Side-chain replacements in a minibinder against an antirepressor protein

The binder covers a surface of antirepressor protein C-terminal domain-containing protein that is made of strands, the loops beside them and nearby stretches of helix. The target sequence shown may be just one domain of that protein.

Target sequence: MTIRLSQPQAVLLTELRSAGSKGVFKSTAYSPADHLVAMGYAKWSRKFDNGRSGCLMITPKGVAFKEGRL

Starting binder, 88 residues in three helices: HETEEDREEKIVEAMGSVEAQRALDAAQQKLNDTMEKLEEIYDKQMAESKSKKDKKKIEKEFEKIVADTMKTHQSTRRNIVLFFLLLQ

Predicted complex (target, then binder):
């Protein structure tokens, strides 16, 4: 199975790798974040404002992900 | 559905402006740094608090600061996008 990220998803994954334990703060409605979470490449480490925003962090699966091949 | 940030990304992509993208990246990094510091303060206050009443108060104040910080960030993004659109 080949998993290809959209450009916004790939950019976000790169930001997550660079941010490490600091995380990247986003609205929980930000669609690239939802997709990376659904794929298991990212997780919401904390959520705020009644779940409307949160800190997004990379998972071990996301760290290991190599784009382009099944 | 599409968020304001989703729309802003499309606008910046259509502009082709490296400067606009760098400004948005800098704003995002500033947000990440601010939130890291706020979380450290929150965790320290929660660890030092002695009652459930105090913990609820700390949590409520923290959630308000986070909401205000995100509003300020969203305003900053809007201003960046508008500024570079006007330069087109």
């Amino acid at each position: 199975m080949t998993i290809r990220l959209s450009q916004p998803q790939a950019v976000l994954l790169t930001e997550l790798r660079s941010a490490g334990s600091k995380g990247v703060f986003k609205s929980t409605a930000y669609s690239p974040a939802d997709h990376l979470v659904a794929m298991g490449y990212a997780k919401w480490s904390r959520k705020f404002d009644n779940g409307r925003s949160g800190c997004l962090m990379i998972t071990p699966k996301g760290v290991a992900f190599k784009e382009g091949r099944l | 559905h599409e968020t304001e940030e989703d729309r802003e990304e499309k606008i910046v992509e259509a502009m082709g402006s490296v400067e606009a993208q760098r400004a948005l990246d800098a704003a995002q990094q500033k947000l990440n740094d601010t939130m890291e510091k706020l979380e450290e303060i929150y965790d320290k206050q929660m660890a030092e608090s002695k009652s459930k009443k105090d913990k609820k108060k700390i949590e409520k104040e923290f959630e308000k600061i986070v909401a205000d910080t995100m509003k300020t960030h969203q305003s900053t993004r809007r201003n960046i996008v508008l500024f570079f659109l006007l330069l087109q």

All structures and binding outcomes here are computed from models of the complex, not measured. Each variant makes one replacement in the reference, which is the best binder so far and initially the starting design.

1. Q: Which better describes the Tyr42 to Glu variant: a stronger predicted binder than the reference, or a weaker one? A: A weaker one. Tyr42, on the binder's second helix, only grazes target Arg46, yet with Glu there the binder cannot be placed reliably. So light a contact does not explain the loss.

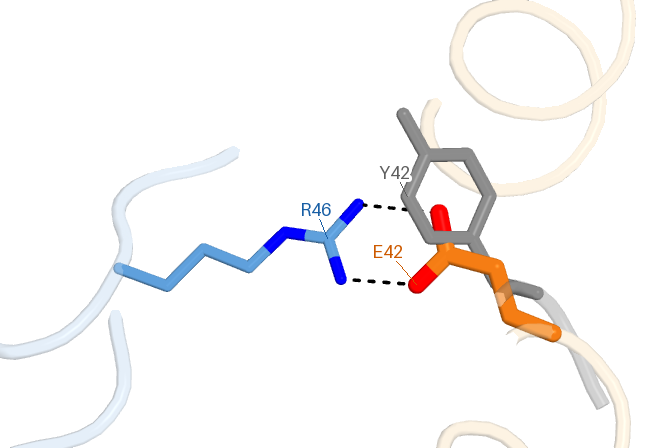
Tyr42 to Glu beside target Arg46, with the old side chain gray, the new one orange and the target residue blue. These views use one predicted model apiece and draw its polar contacts as dashes; the text follows the consensus of the predictions, so the two can differ.

2. Q: Assume Asn32 to Val is introduced. Is binding predicted to drop? A: Yes, sharply. Asn32, on the second helix, hydrogen-bonds to the backbone of Phe25 in a target strand. The Val side chain has no polar group to do this, which may be why no dependable bound arrangement emerges.

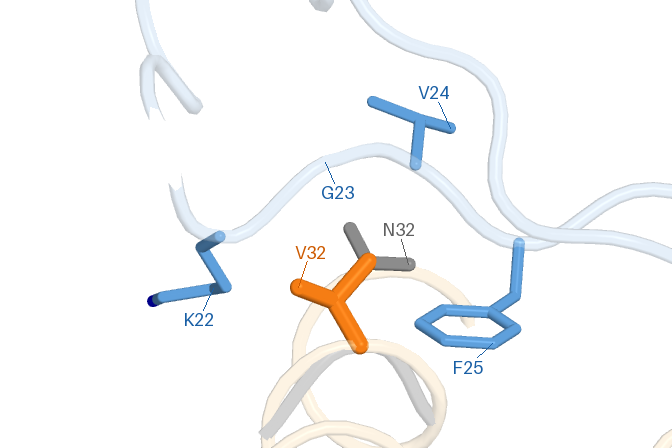
Asn32 to Val, overlaid on the reference pose, with target Lys22, Gly23, Val24 and Phe25.

3. Q: Is Glu9 to Ile an upgrade over the reference for predicted binding? A: No, it is a sideways move, and the reference stays. Glu9, on the first helix, lies against target Tyr30 and hydrogen-bonds to it. Ile keeps only the packing, which suggests that nonpolar contact can make up for this bond.

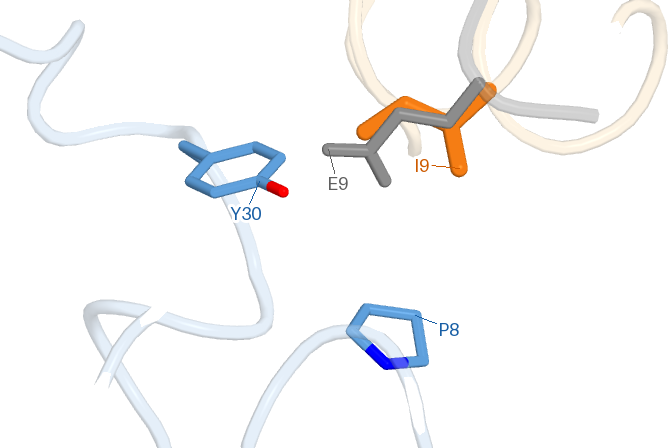
Glu9 to Ile with target Pro8 and Tyr30.

4. Q: What would you expect Asn32 to Trp to do to binding strength, if anything? A: Probably weaken it greatly. The model gives no trustworthy complex. A bulky indole is unlikely to fit where the small Asn amide reaches the backbone of target Phe25.

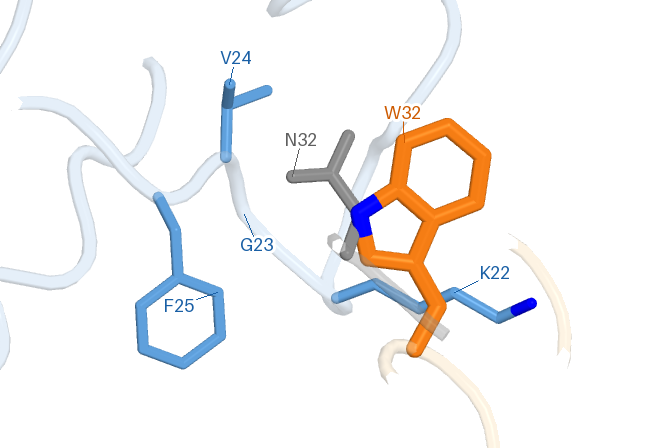
Asn32 to Trp with target Lys22 through Phe25.

5. Q: Is the Gln28 to Arg variant better described as a stronger or a weaker predicted binder than the reference? A: A far weaker one. Gln28, on the second helix, hydrogen-bonds to target Lys26 and the backbone of target Phe25. With Arg, the binder's position becomes uncertain. The longer, positive side chain plausibly spoils the bonding geometry and repels the lysine.

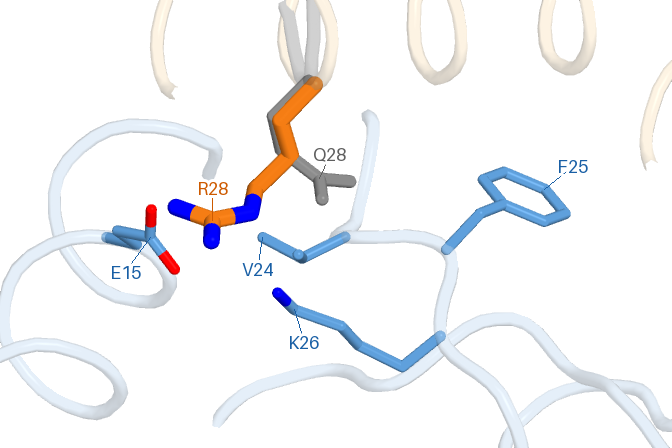
Gln28 to Arg, overlaid on the reference pose, with target Glu15, Val24, Phe25 and Lys26.

6. Q: Suppose Glu39 to Leu is introduced. Is binding predicted to drop? A: No, it is predicted to stay level, and Glu is retained. From the second helix, Glu39 rests against target Phe25 and Phe48, while Leu touches only the latter. A medium-sized side chain apparently serves here even without a charge.

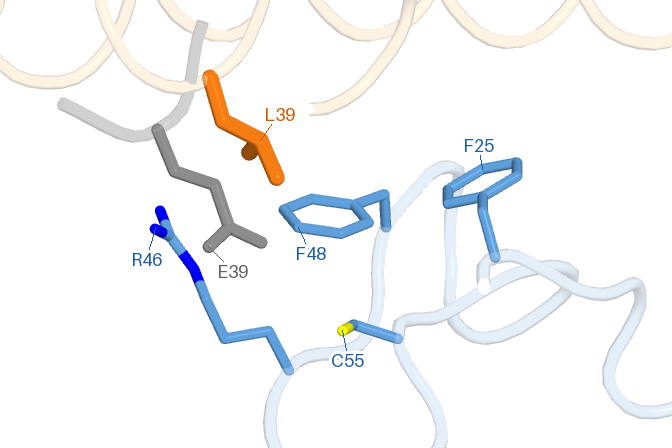
Glu39 to Leu with target Phe25, Arg46, Phe48 and Cys55.

7. Q: Is Asn32 to Ile an upgrade for predicted binding? A: No, it is a large downgrade, with no convincing placement on the target. Like Val, Ile is branched and nonpolar, so its side chain cannot supply the hydrogen bond to the backbone of target Phe25.

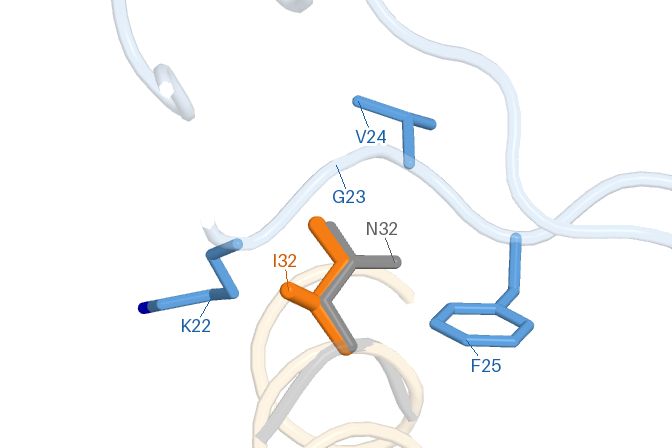
Asn32 to Ile, overlaid on the reference pose, with target Lys22 through Phe25.

8. Q: What, if anything, would you expect Glu39 to Trp to do to binding? A: Probably weaken it severely. Glu fits against target Phe25 and Phe48, whereas Trp leaves the complex poorly defined. Since Leu is tolerated, excess bulk is a likelier cause than the lost charge.

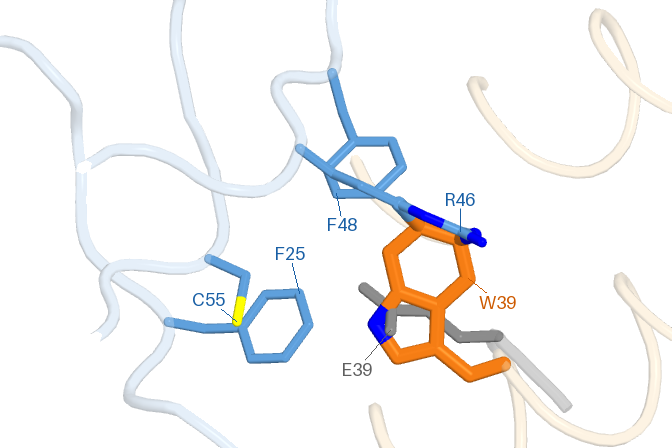
Glu39 to Trp with target Phe25, Arg46, Phe48 and Cys55.

9. Q: Which better describes the Glu5 to Gln variant: a stronger binder than the reference, or a weaker one? A: Neither; it is predicted to bind about equally and is not kept. On the first helix, Gln preserves the packing against target Tyr30 but gives up the salt bridge to target Lys26. That ion pair seems to add little, as is common where water competes for the charges.

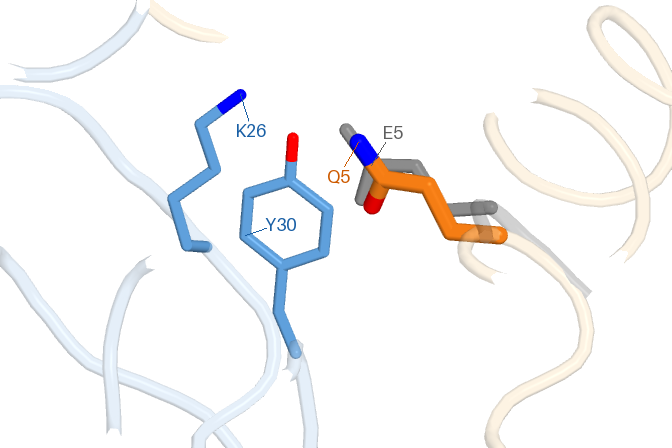
Glu5 to Gln with target Lys26 and Tyr30.

10. Q: Assume Glu63 to Asn is introduced. Is binding predicted to drop? A: No, it is predicted to rise greatly, and this variant becomes the reference. Glu63, on the third helix, touches target Phe48 and hydrogen-bonds to the backbone of Asp49 in a target loop. Asn keeps the bond and packs against that aspartate instead. Binder Val66 also gains contact with target Phe25, and binder Met70 with target Ser27. A shorter, neutral side chain may avoid repulsion from the aspartate and let the helix settle closer.

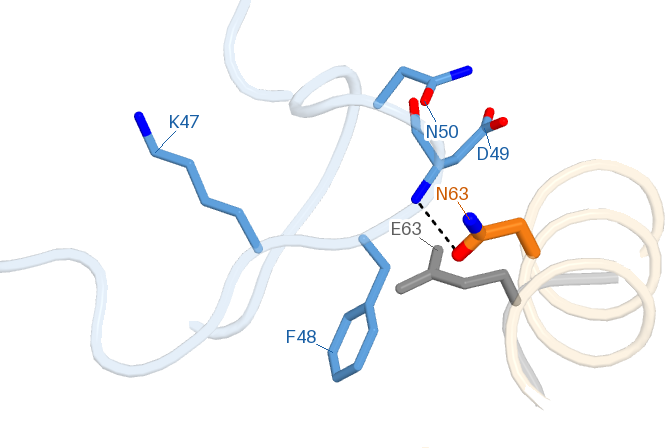
Glu63 to Asn with target Lys47, Phe48, Asp49 and Asn50.

11. Q: Is Asp25 to Ser an upgrade over the reference for predicted binding? A: Yes, and it is carried forward. Asp25, on the second helix, has no lasting contact with the target, while Ser just brushes target Glu15. Removing a negative charge near that glutamate probably matters more than the faint contact.

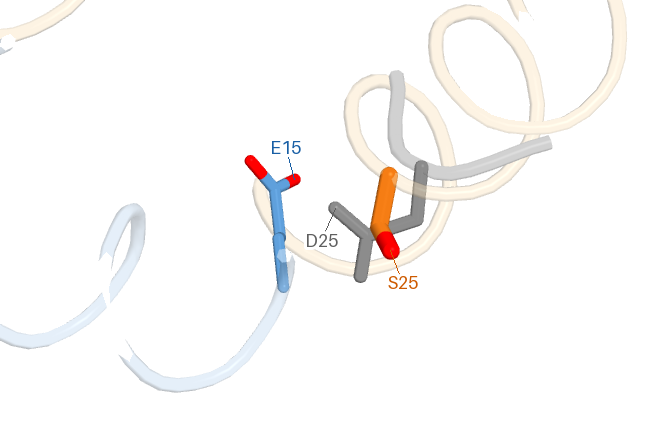
Asp25 to Ser with target Glu15.

12. Q: What would you expect Glu13 to His to do to binding strength? A: Probably nothing, so the reference stands. At this first-helix position both side chains lie against target Gln7, a contact that appears not to need a negative charge.

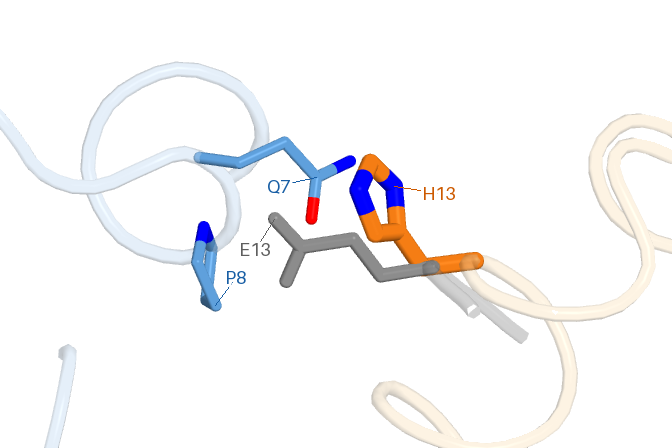
Glu13 to His with target Gln7 and Pro8.

13. Q: Is the Asn63 to Tyr variant a stronger predicted binder than the reference, or a weaker one? A: A much weaker one. Tyr leans on target Phe48 but loses both the packing and the backbone hydrogen bond with target Asp49. Binder Val66 also loses contact with target Phe48. The large ring may prop the third helix away from the surface.

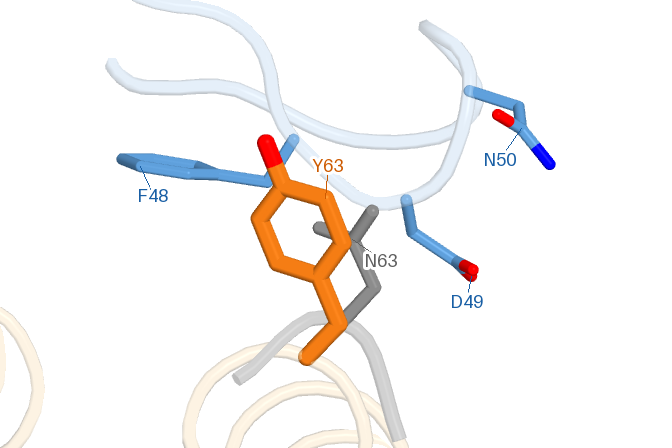
Asn63 to Tyr with target Phe48, Asp49 and Asn50.

14. Q: Suppose Glu13 to Ile is introduced. Is binding predicted to drop? A: No, it is predicted to hold level, and Glu stays. Ile keeps the contact with target Gln7 and adds one with target Pro8. Together with the His variant, this suggests a tolerant position where extra contact earns little.

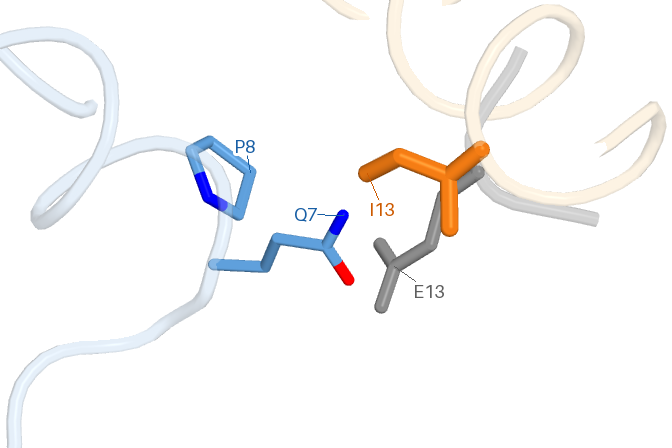
Glu13 to Ile with target Gln7 and Pro8.

15. Q: Is Phe62 to Tyr an upgrade for predicted binding? A: No, it is a downgrade. Either ring packs against target Phe48 from the third helix. Elsewhere, binder Asn32 gains contact with target Lys22, but binder Glu39 loses a salt bridge that it makes with target Arg46 in the current reference. The added hydroxyl may disturb nearby packing, though the contacts do not settle the cause.

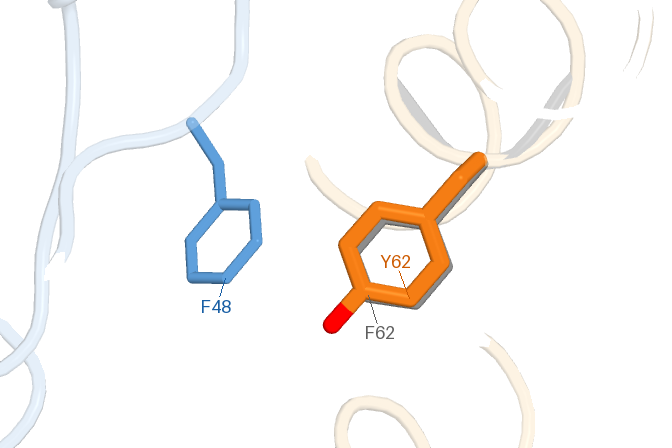
Phe62 to Tyr with target Phe48.

16. Q: What effect, if any, would you expect Asn32 to Tyr to have on binding? A: Probably a large weakening. In the reference, Asn32 nestles against target Val24 and bonds to the backbone of target Phe25; with Tyr, no reliable binding mode appears. Branched and aromatic replacements fare similarly, pointing to a need for both the size and the bonding pattern of Asn.

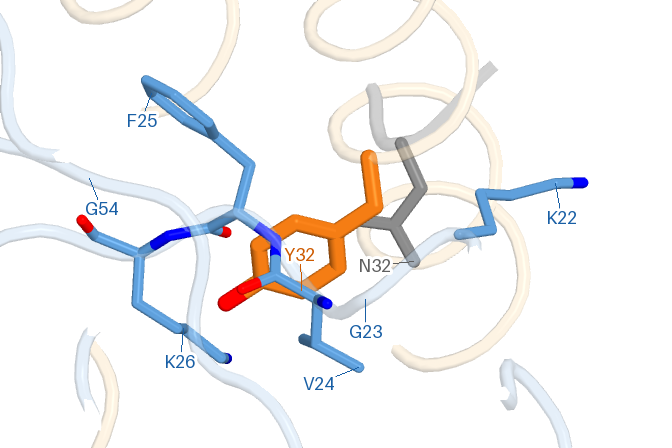
Asn32 to Tyr, overlaid on the reference pose, with target Lys22 through Lys26 and Gly54.

17. Q: Which better describes the Glu9 to Asp variant: a stronger predicted binder than the reference, or a weaker one? A: A stronger one, and it becomes the reference. Like Glu, Asp packs against target Pro8 and Tyr30 and hydrogen-bonds to the latter. The gains lie elsewhere: binder Gln21 meets target Val11, binder Ser25 hydrogen-bonds to target Glu15, and binder Asn32 touches target Lys22. Making the same contacts with a shorter side chain may draw the surfaces together.

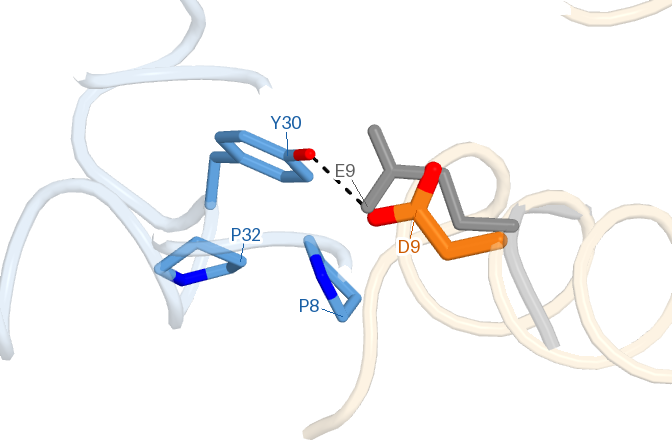
Glu9 to Asp with target Pro8, Tyr30 and Pro32.

18. Q: Assume Tyr42 to Phe is introduced. Is binding predicted to drop? A: No, it is predicted to stay level, and Tyr is retained. Both rings only skim target Arg46. The hydroxyl seems dispensable, while the loss with Glu suggests that the ring is useful, perhaps in supporting the binder's own fold.

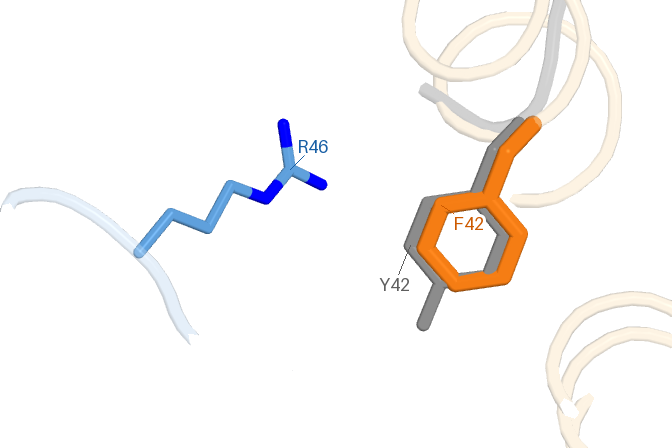
Tyr42 to Phe with target Arg46.

The best design overall carries Glu63 to Asn, Asp25 to Ser and Glu9 to Asp. It is predicted to bind far better than the start, and its interface is modelled with confidence.

Final binder: HETEEDREDKIVEAMGSVEAQRALSAAQQKLNDTMEKLEEIYDKQMAESKSKKDKKKIEKEFNKIVADTMKTHQSTRRNIVLFFLLLQ

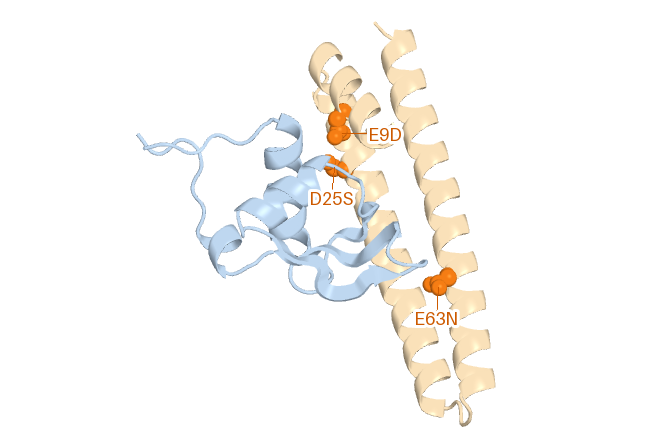
The whole final complex, with the target pale blue, the binder pale orange and the side chains that differ from the start as orange spheres.

Against this target, the predictions favor neutral amides that hydrogen-bond to its backbone: binder Gln28 and Asn32 at target Phe25, and binder Asn63 at target Asp49. Around them, the binder's nonpolar Leu31, Met35, Phe62, Val66 and Met70 cover target Phe25 and Phe48, although of these only position 62 is varied. The predictions also favor a short Asp at binder position 9 facing target Tyr30, a small neutral Ser at 25 facing target Glu15, a medium-sized side chain at 39 and an aromatic ring at 42. Binder positions 5 and 13 tolerate the replacements tried. The choices to avoid in the binder are branched nonpolar or aromatic residues at 32, Arg at 28, Trp at 39, Glu at 42, Tyr at 62 or 63, and acidic side chains at 25 and 63, near the target's own negative charges.